# Editing a minibinder against futalosine hydrolase

A glutamate projects from a helix of futalosine hydrolase from Chitinophagaceae, near an exposed strand edge. This patch is the target of a 94-residue minibinder. Every structure and binding effect here is a computed estimate, presumably sensible but never measured.

Target sequence: MKVLITAATLPEIKPLVDWLEDQGAMNGTEIKVLITGIGMFSTAYQLGRHLAADRPDLAIQAGIAGAFRRDWAIGDTVLVKQEVLGDLGAEDNGTHRDLFEIGLWPYDMPPFTHHHLINTLDQLPAAALQLPQGSGVTVNTVSGSAATISRLEQKYQPDLESMEGAAFHYCCLREDIPFLQLRTISNYVEVRDKSKWNIPLAINNLNNTLRSLLQEL

Starting binder: DVTVQYNEGPFATRGEAEELKRETERVIRRFMAEARRQSPKGARIRAEVKIEEWKDAQGRKKWDVFIYLINGGSRVNTAVDRHLKAYRRRRAAQ

A model of the two together, with the target as the first chain:
Amino acid sequence: MKVLITAATLPEIKPLVDWLEDQGAMNGTEIKVLITGIGMFSTAYQLGRHLAADRPDLAIQAGIAGAFRRDWAIGDTVLVKQEVLGDLGAEDNGTHRDLFEIGLWPYDMPPFTHHHLINTLDQLPAAALQLPQGSGVTVNTVSGSAATISRLEQKYQPDLESMEGAAFHYCCLREDIPFLQLRTISNYVEVRDKSKWNIPLAINNLNNTLRSLLQEL
Amino acid sequence: DVTVQYNEGPFATRGEAEELKRETERVIRRFMAEARRQSPKGARIRAEVKIEEWKDAQGRKKWDVFIYLINGGSRVNTAVDRHLKAYRRRRAAQ
Repeated sequence: MKVLITAATLPEIKPLVDWLEDQGAMNGTEIKVLITGIGMFSTAYQLGRHLAADRPDLAIQAGIAGAFRRDWAIGDTVLVKQEVLGDLGAEDNGTHRDLFEIGLWPYDMPPFTHHHLINTLDQLPAAALQLPQGSGVTVNTVSGSAATISRLEQKYQPDLESMEGAAFHYCCLREDIPFLQLRTISNYVEVRDKSKWNIPLAINNLNNTLRSLLQEL
Repeated sequence: DVTVQYNEGPFATRGEAEELKRETERVIRRFMAEARRQSPKGARIRAEVKIEEWKDAQGRKKWDVFIYLINGGSRVNTAVDRHLKAYRRRRAAQ
């Protein structure tokens, strides 16, 4: 079995890499880790080229994210089932309209379903089934103003925000690759208050969940 | 085996790709030699840096640098990661 793990940065998955290197064999599972860089463009480019040349049996995107939901705790790991492009569109008198709304993309634009990039994988490992499931919005600018946050909440009702999730869903759906996006909450999406951020905890919990997931495969 | 992979590019000239390849190989050799001395697992460390040429839609030649760290260990993996971050900052400043 070939598993591709993608991350924007090495620090986000380094504990997993270290653990895998210490374990030796993974019972015939080949694991490749692709460091894509931060952001939607870097992720889409690097992943798109990789998938065209070397198709995995399963792709896993691993990273941290900001939560819109206040009932999720810092350090919670979630399975992101769908993604939407949060800031690709046009602004008209302070109103954001996405490319579907302005008619530049048809409503049936592949690989979107109802303007979302939806993961339809039915059979999940037990470690993934135990995770809360949610929706992501992908942005090119991390949200930090009340106006931007309110707009995203009202328009898309997202559970979390990342800078890479939609690119990952897009590439895997276009290439017909089974995939999972795992994100661990490092912060809440709010007006600039980094005092509540806990990146070390999020990385630790993300990597513990990834280890459990890979041990089931 | 566990492989950590980076892809850098595209580069407009082969010379730019060759420069990154040489710099990255230097970093790898330095930390790989140290890692191999300190651990029996160091004997499993392998690394490869490849240049791939391709053409864009206008027929212009482009180059990518592919970096494969196979069972690299914490020191080699971290050193290459830091090297590539520093490289990107220098290139962005040009």

The binder's first strand pairs with target I31, V33 and I35, while a loop and its third helix meet the glutamate, target E21. Each variant is compared with the parent sequence, the best design so far. Residues belong to the binder unless marked as the target's.

## V4I and Y6G

V4 rests against target V17, and Y6 against target I35. What do V4I and Y6G do?

Prediction: The pair is computed to be strongly unfavorable, and the model cannot place the binder reliably. Glycine removes the ring and favors strands poorly, which may loosen the pairing, though isoleucine could also contribute.

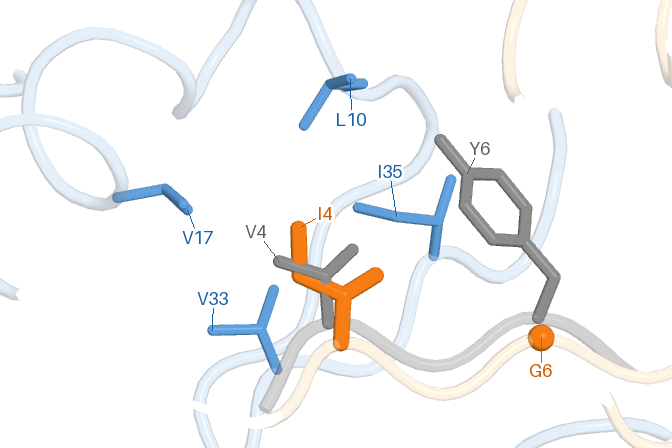
V4I and Y6G near target L10, V17, V33 and I35, with old side chains gray, new ones orange and target residues blue. Each close-up shows one of several predicted models, with close polar atoms joined by dashes; the text goes by what most predictions agree on, which may be fewer bonds.

## Y6M and N71F

Y6 lies against target I35, and N71 grazes target E21. How do Y6M and N71F fare?

Prediction: Predicted binding is weaker, and the binder's position becomes uncertain. Flexible methionine may be an imperfect substitute for a flat ring, or phenylalanine may fit the loop poorly.

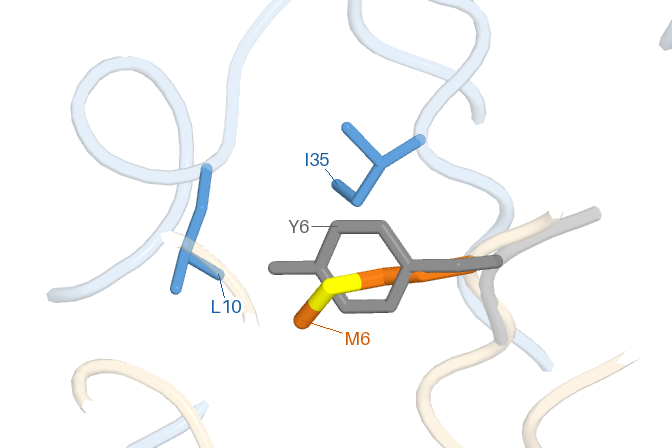
Y6M near target L10 and I35.

## S74Q and K85I

S74 hydrogen-bonds to target K14, while K85 has no lasting contact. What follows from S74Q and K85I?

Prediction: Predicted affinity falls sharply, with no dependable binding arrangement. Glutamine may be too long for a spot that suits serine, although K85I is not ruled out.

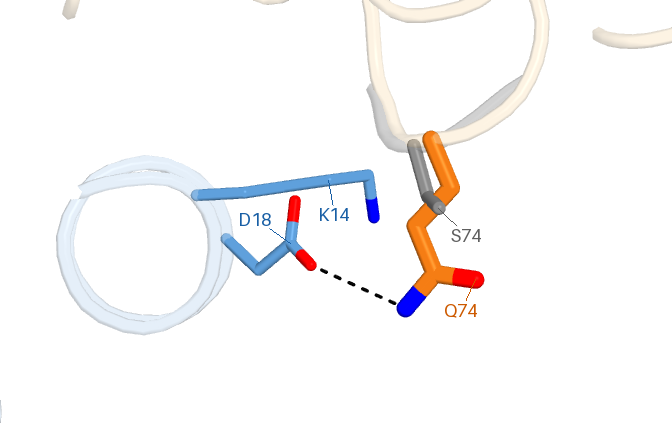
S74Q near target K14 and D18.

## G9I and N77M

G9 brushes target Y45, and N77 hydrogen-bonds to target E21. What is the effect of G9I and N77M?

Prediction: Predicted binding is essentially unchanged, so the parent sequence stays. I9 settles against target Y45, and M77 against target L10, K14 and V17. This packing may offset the loss of the hydrogen bonds from N77 and R44 to target E21, and of the contact between W54 and target R49.

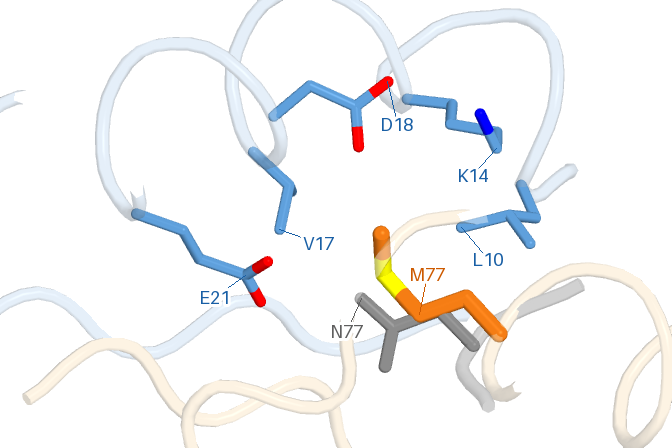
N77M near target L10, K14, V17, D18 and E21.

## Q5M and N71M

Q5 touches target L34 and makes backbone hydrogen bonds with target V33 and I35. N71 grazes target E21. How does the complex respond to Q5M and N71M?

Prediction: The pair is predicted to stabilize the complex, and both edits enter the parent sequence. M5 keeps the earlier contacts and adds target K32 and H50, while M71 leans on target E21. V4 now reaches target I35, though K41 loses its salt bridge to target D22 and W54 eases off target R49. The longer nonpolar side chains probably cover more surface.

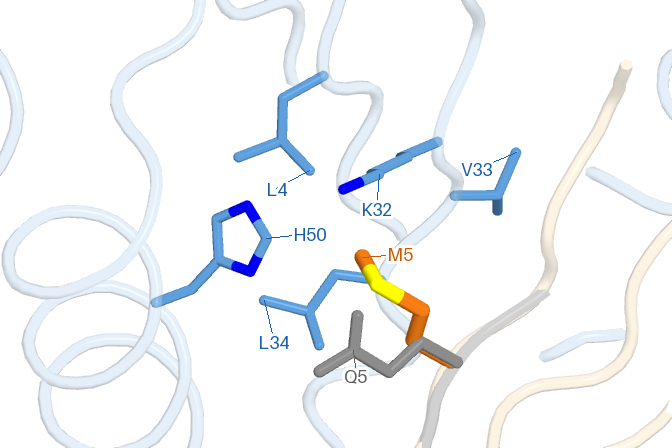
Q5M near target L4, K32, V33, L34 and H50.

## T3A and D64E

T3 pairs through its backbone with target I31 and V33, and D64 forms a salt bridge with target R49. What do T3A and D64E change?

Prediction: The predicted effect is negative. Both interactions survive and K41 regains its bridge to target D22, so contacts do not explain the result. Alanine's weaker preference for strands is one possibility.

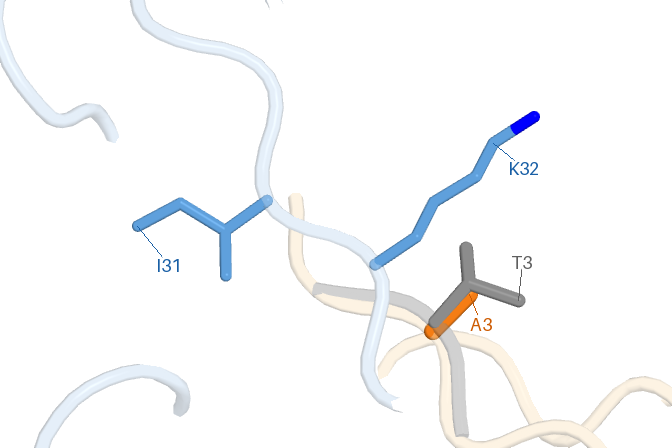
T3A near target I31 and K32.

## E52A, S74Q and D81L

E52 has no persistent contact, S74 bonds to target K14, and D81 sits against target L10. Where do E52A, S74Q and D81L lead?

Prediction: Together they are predicted to destabilize the complex severely, leaving its geometry unresolved. S74Q appears in another large loss, which casts suspicion on it without isolating it.

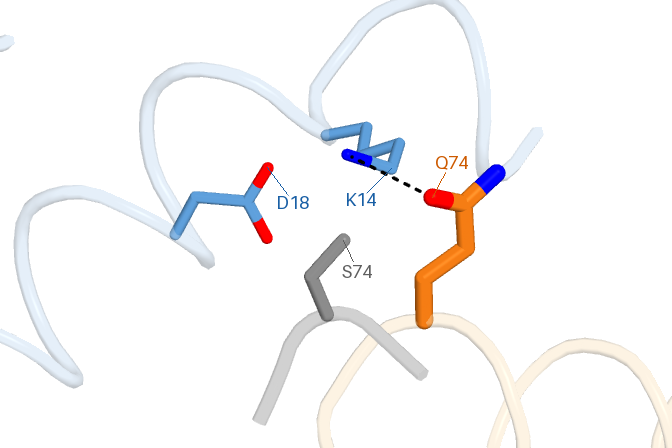
S74Q near target K14 and D18.

## M5Q and N77E

M5 covers target K32, L34 and H50, while N77 bonds to target E21. What happens with M5Q and N77E?

Prediction: Predicted binding is much weaker. Q5 keeps the strand pairing and its contact with target L34 but gives up target K32 and H50. E77 brings negative charge close to target D18 and E21, probably trading a hydrogen bond for repulsion.

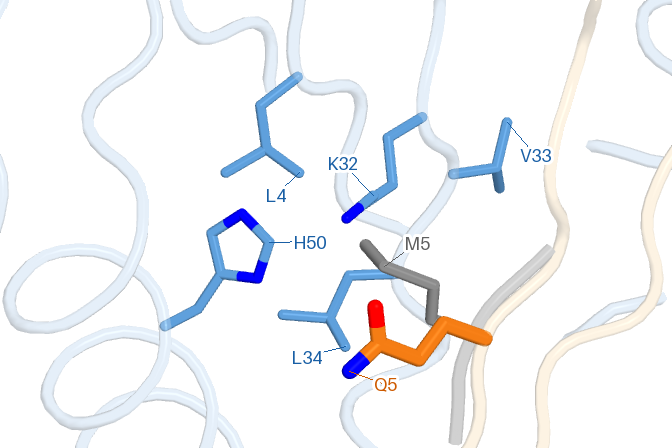
M5Q near target L4, K32, V33, L34 and H50.

## M5Q and T78S

M5 spans target K32, L34 and H50, and T78 skims target L10 and K14. How does M5Q fare alongside T78S?

Prediction: Predicted affinity falls. S78 skims the same residues while Q5 again covers less, suggesting that methionine matters. The milder loss also hints that N77E carries its own cost.

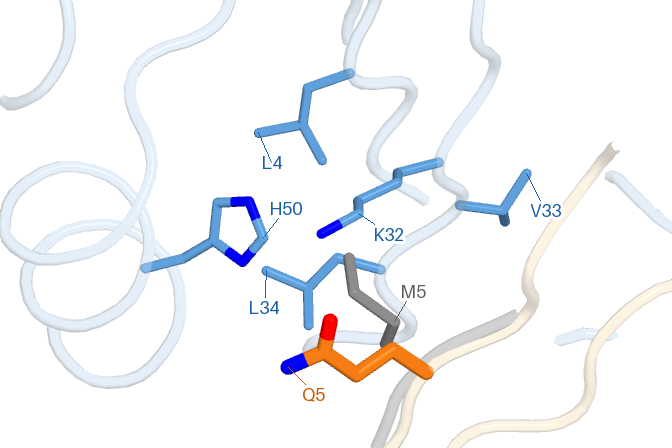
M5Q near target L4, K32, V33, L34 and H50.

## V4T, Y6D and K41R

V4 touches target V17 and I35, Y6 touches target I35, and K41 brushes target D22. What comes of V4T, Y6D and K41R?

Prediction: The combination is computed to be highly unfavorable, and no trustworthy complex emerges. A hydroxyl and a carboxylate probably suit this hydrophobic patch poorly.

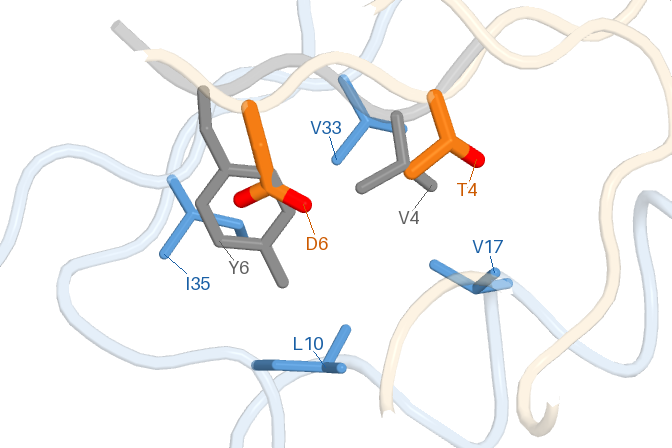
V4T and Y6D near target L10, V17, V33 and I35.

## Y6K, N7D and M71N

Y6 meets target I35, N7 hydrogen-bonds to target Q46, and M71 leans on target E21. What do Y6K, N7D and M71N do?

Prediction: The predicted effect is strongly negative, with the binder's placement in doubt. Losing the ring is a plausible cause, but the other edits may share the blame.

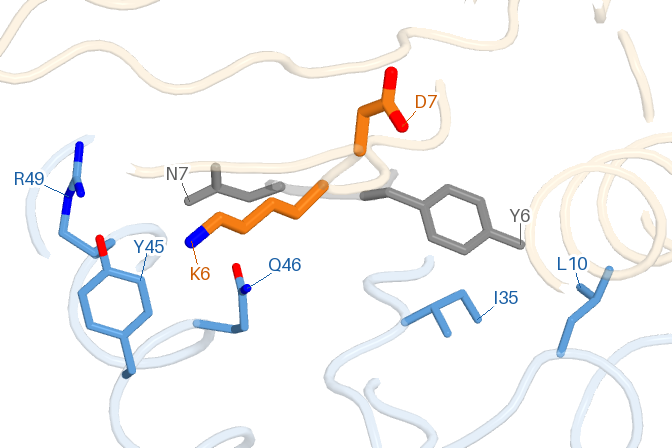
N7D and Y6K near target L10, I35, Y45, Q46 and R49, with the variant laid onto the earlier design's pose.

## N7R and G73S

N7 bonds to target Q46 through both backbone and side chain, and G73 makes a backbone hydrogen bond to target E21. What follows from N7R and G73S?

Prediction: Predicted binding is stronger, and the parent sequence takes both edits. The backbone bonds persist, and K41 gains a hydrogen bond to the backbone of target D22. R7 gives up the side-chain bond and lies against target R49 despite their like charges. Arginines can stack, and D64 may soften the repulsion, but serine could also help by steadying the loop.

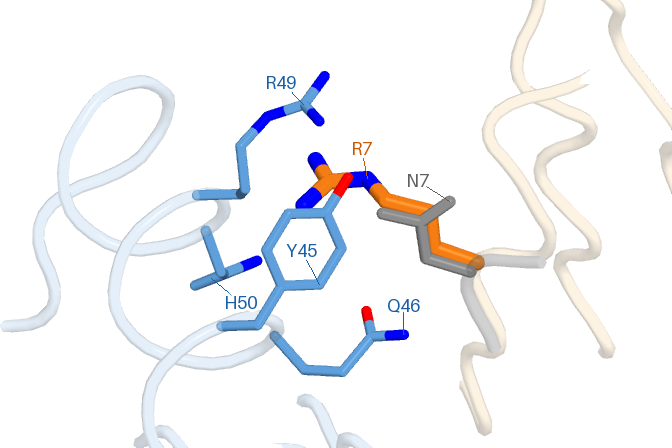
N7R near target Y45, Q46, R49 and H50.

## Y6N and N77V

Y6 rests on target I35, and N77 bonds to target E21. How do Y6N and N77V fare?

Prediction: Predicted affinity drops steeply, and the model finds no convincing arrangement. Asparagine offers little hydrophobic cover. Valine loses the hydrogen bond and may lack the reach that methionine shows at position 77.

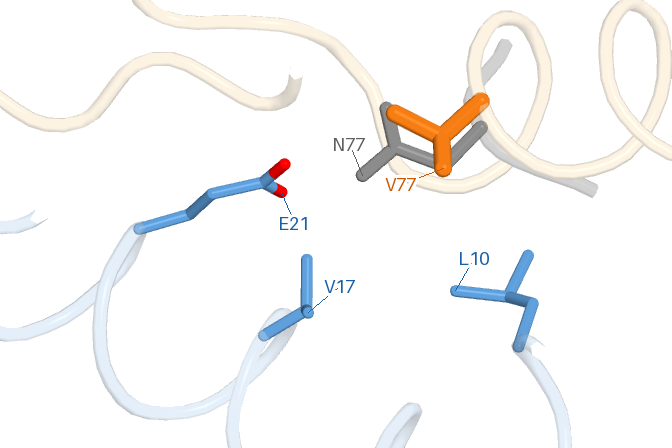
N77V near target L10, V17 and E21.

## D1E and S74G

D1 grazes target I31, and S74 bonds to target K14. What is the effect of D1E and S74G?

Prediction: The pair is computed to be unfavorable. E1 behaves much like D1, while G74 only skims target K14, D18 and E21. The missing hydroxyl is the likelier cause.

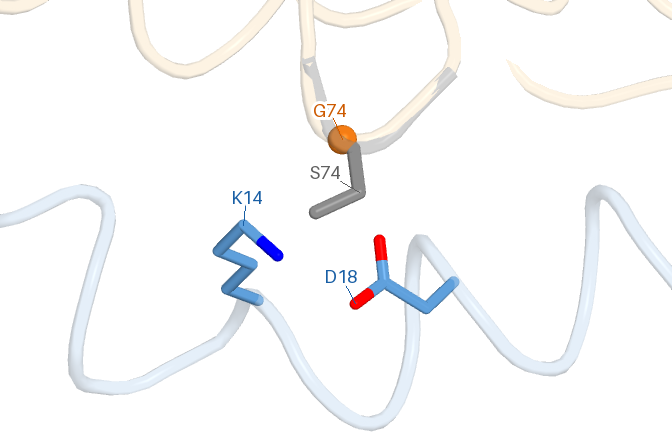
S74G near target K14 and D18.

## D64W, M71E and D81Q

D64 bridges to target R49, M71 touches target E21, and D81 touches target L10. What happens with D64W, M71E and D81Q?

Prediction: These edits are predicted to destabilize the complex greatly, and its structure is uncertain. Tryptophan cannot form the salt bridge, and E71 may repel target E21.

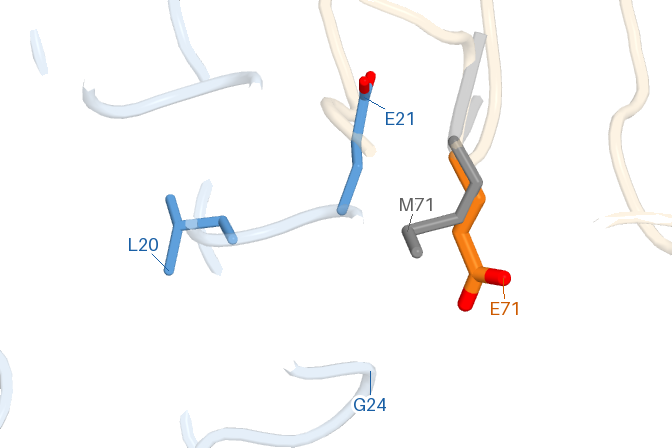
M71E near target L20, E21 and G24, with the variant laid onto the earlier design's pose.

## R7L, K41E and D64Y

R7 contacts target Q46 and R49, K41 bonds to the backbone of target D22, and D64 bridges to target R49. Where do R7L, K41E and D64Y lead?

Prediction: Predicted binding is far weaker, with no reliable placement. The salt bridge is again impossible, and E41 would put an acid near target D22. Either could matter, as could losing arginine.

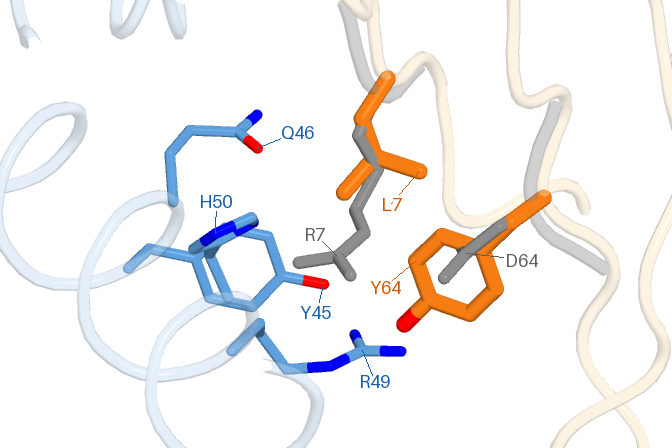
R7L and D64Y near target Y45, Q46, R49 and H50, with the variant laid onto the earlier design's pose.

## R7L, M71H and D81Y

R7 meets target Q46 and R49, M71 meets target E21, and D81 meets target L10. What comes of R7L, M71H and D81Y?

Prediction: The predicted effect is heavily negative. The binder adopts a different pose, in which L7 and Y81 merely brush target E101 and I102, respectively, and H71 has no steady partner. Changing several contact points at once may undo the original fit.

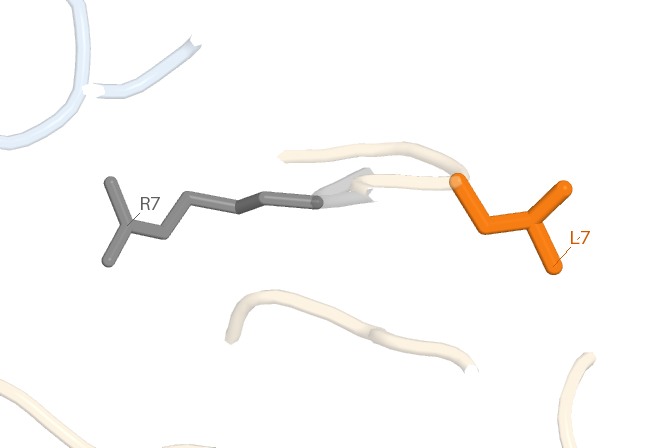
R7L with the old binder laid onto the new pose, where no target residue is close enough to draw.

## W54L, F66H and Y87H

W54 grazes target R49, while F66 and Y87 have no lasting target contact. What do W54L, F66H and Y87H do?

Prediction: Predicted affinity rises, and all three edits are kept. L54 nestles against target R49, and E52 gains a salt bridge to it. The smaller leucine may make room for this arrangement. Neither histidine steadily touches the target, but indirect effects remain possible.

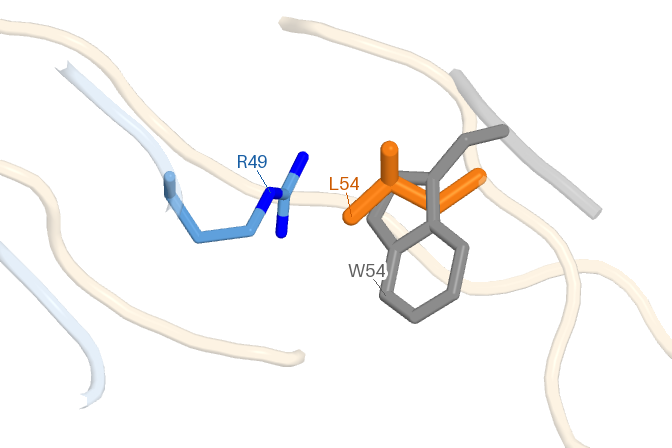
W54L near target R49.

## What the predictions favor

The best design carries Q5M, N7R, W54L, F66H, N71M, G73S and Y87H. Its modelled interface is confident, and its predicted binding is far stronger than the starting binder's.

Final binder: DVTVMYREGPFATRGEAEELKRETERVIRRFMAEARRQSPKGARIRAEVKIEELKDAQGRKKWDVHIYLIMGSSRVNTAVDRHLKAHRRRRAAQ

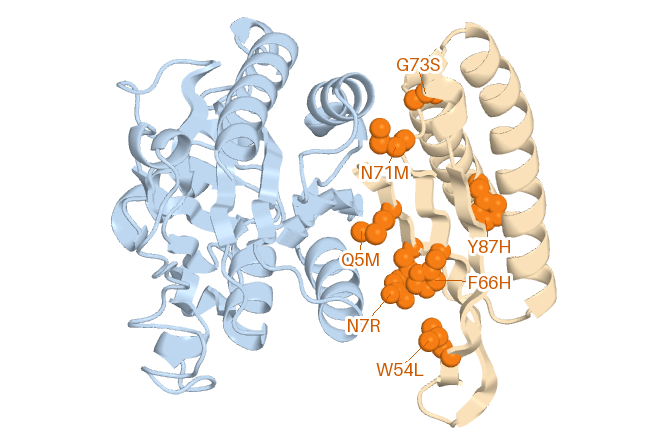
The final complex, with the target pale blue, the binder pale orange and side chains that differ from the start as orange spheres.

Edits always come in groups, so individual preferences are inferences. The predictions favor a first strand paired with target I31, V33 and I35, carrying valine at positions 2 and 4, threonine at 3, methionine at 5 and tyrosine at 6. Every variant replacing Y6 loses predicted affinity.

Around target R49, they favor acids at 52 and 64, leucine at 54 and arginine at 7. Around target E21, they favor methionine at 71, backbone hydrogen bonds from 72 and 73, and asparagine at 77, where methionine also seems tolerated. Small, polar S74 suits target K14, and D81 is best left against target L10.

The predictions argue against acids at 41, 71 and 77, which face the target's acidic helix, and against glutamine or glycine at 74. They also discourage removing the charge at 64 or the ring at 6.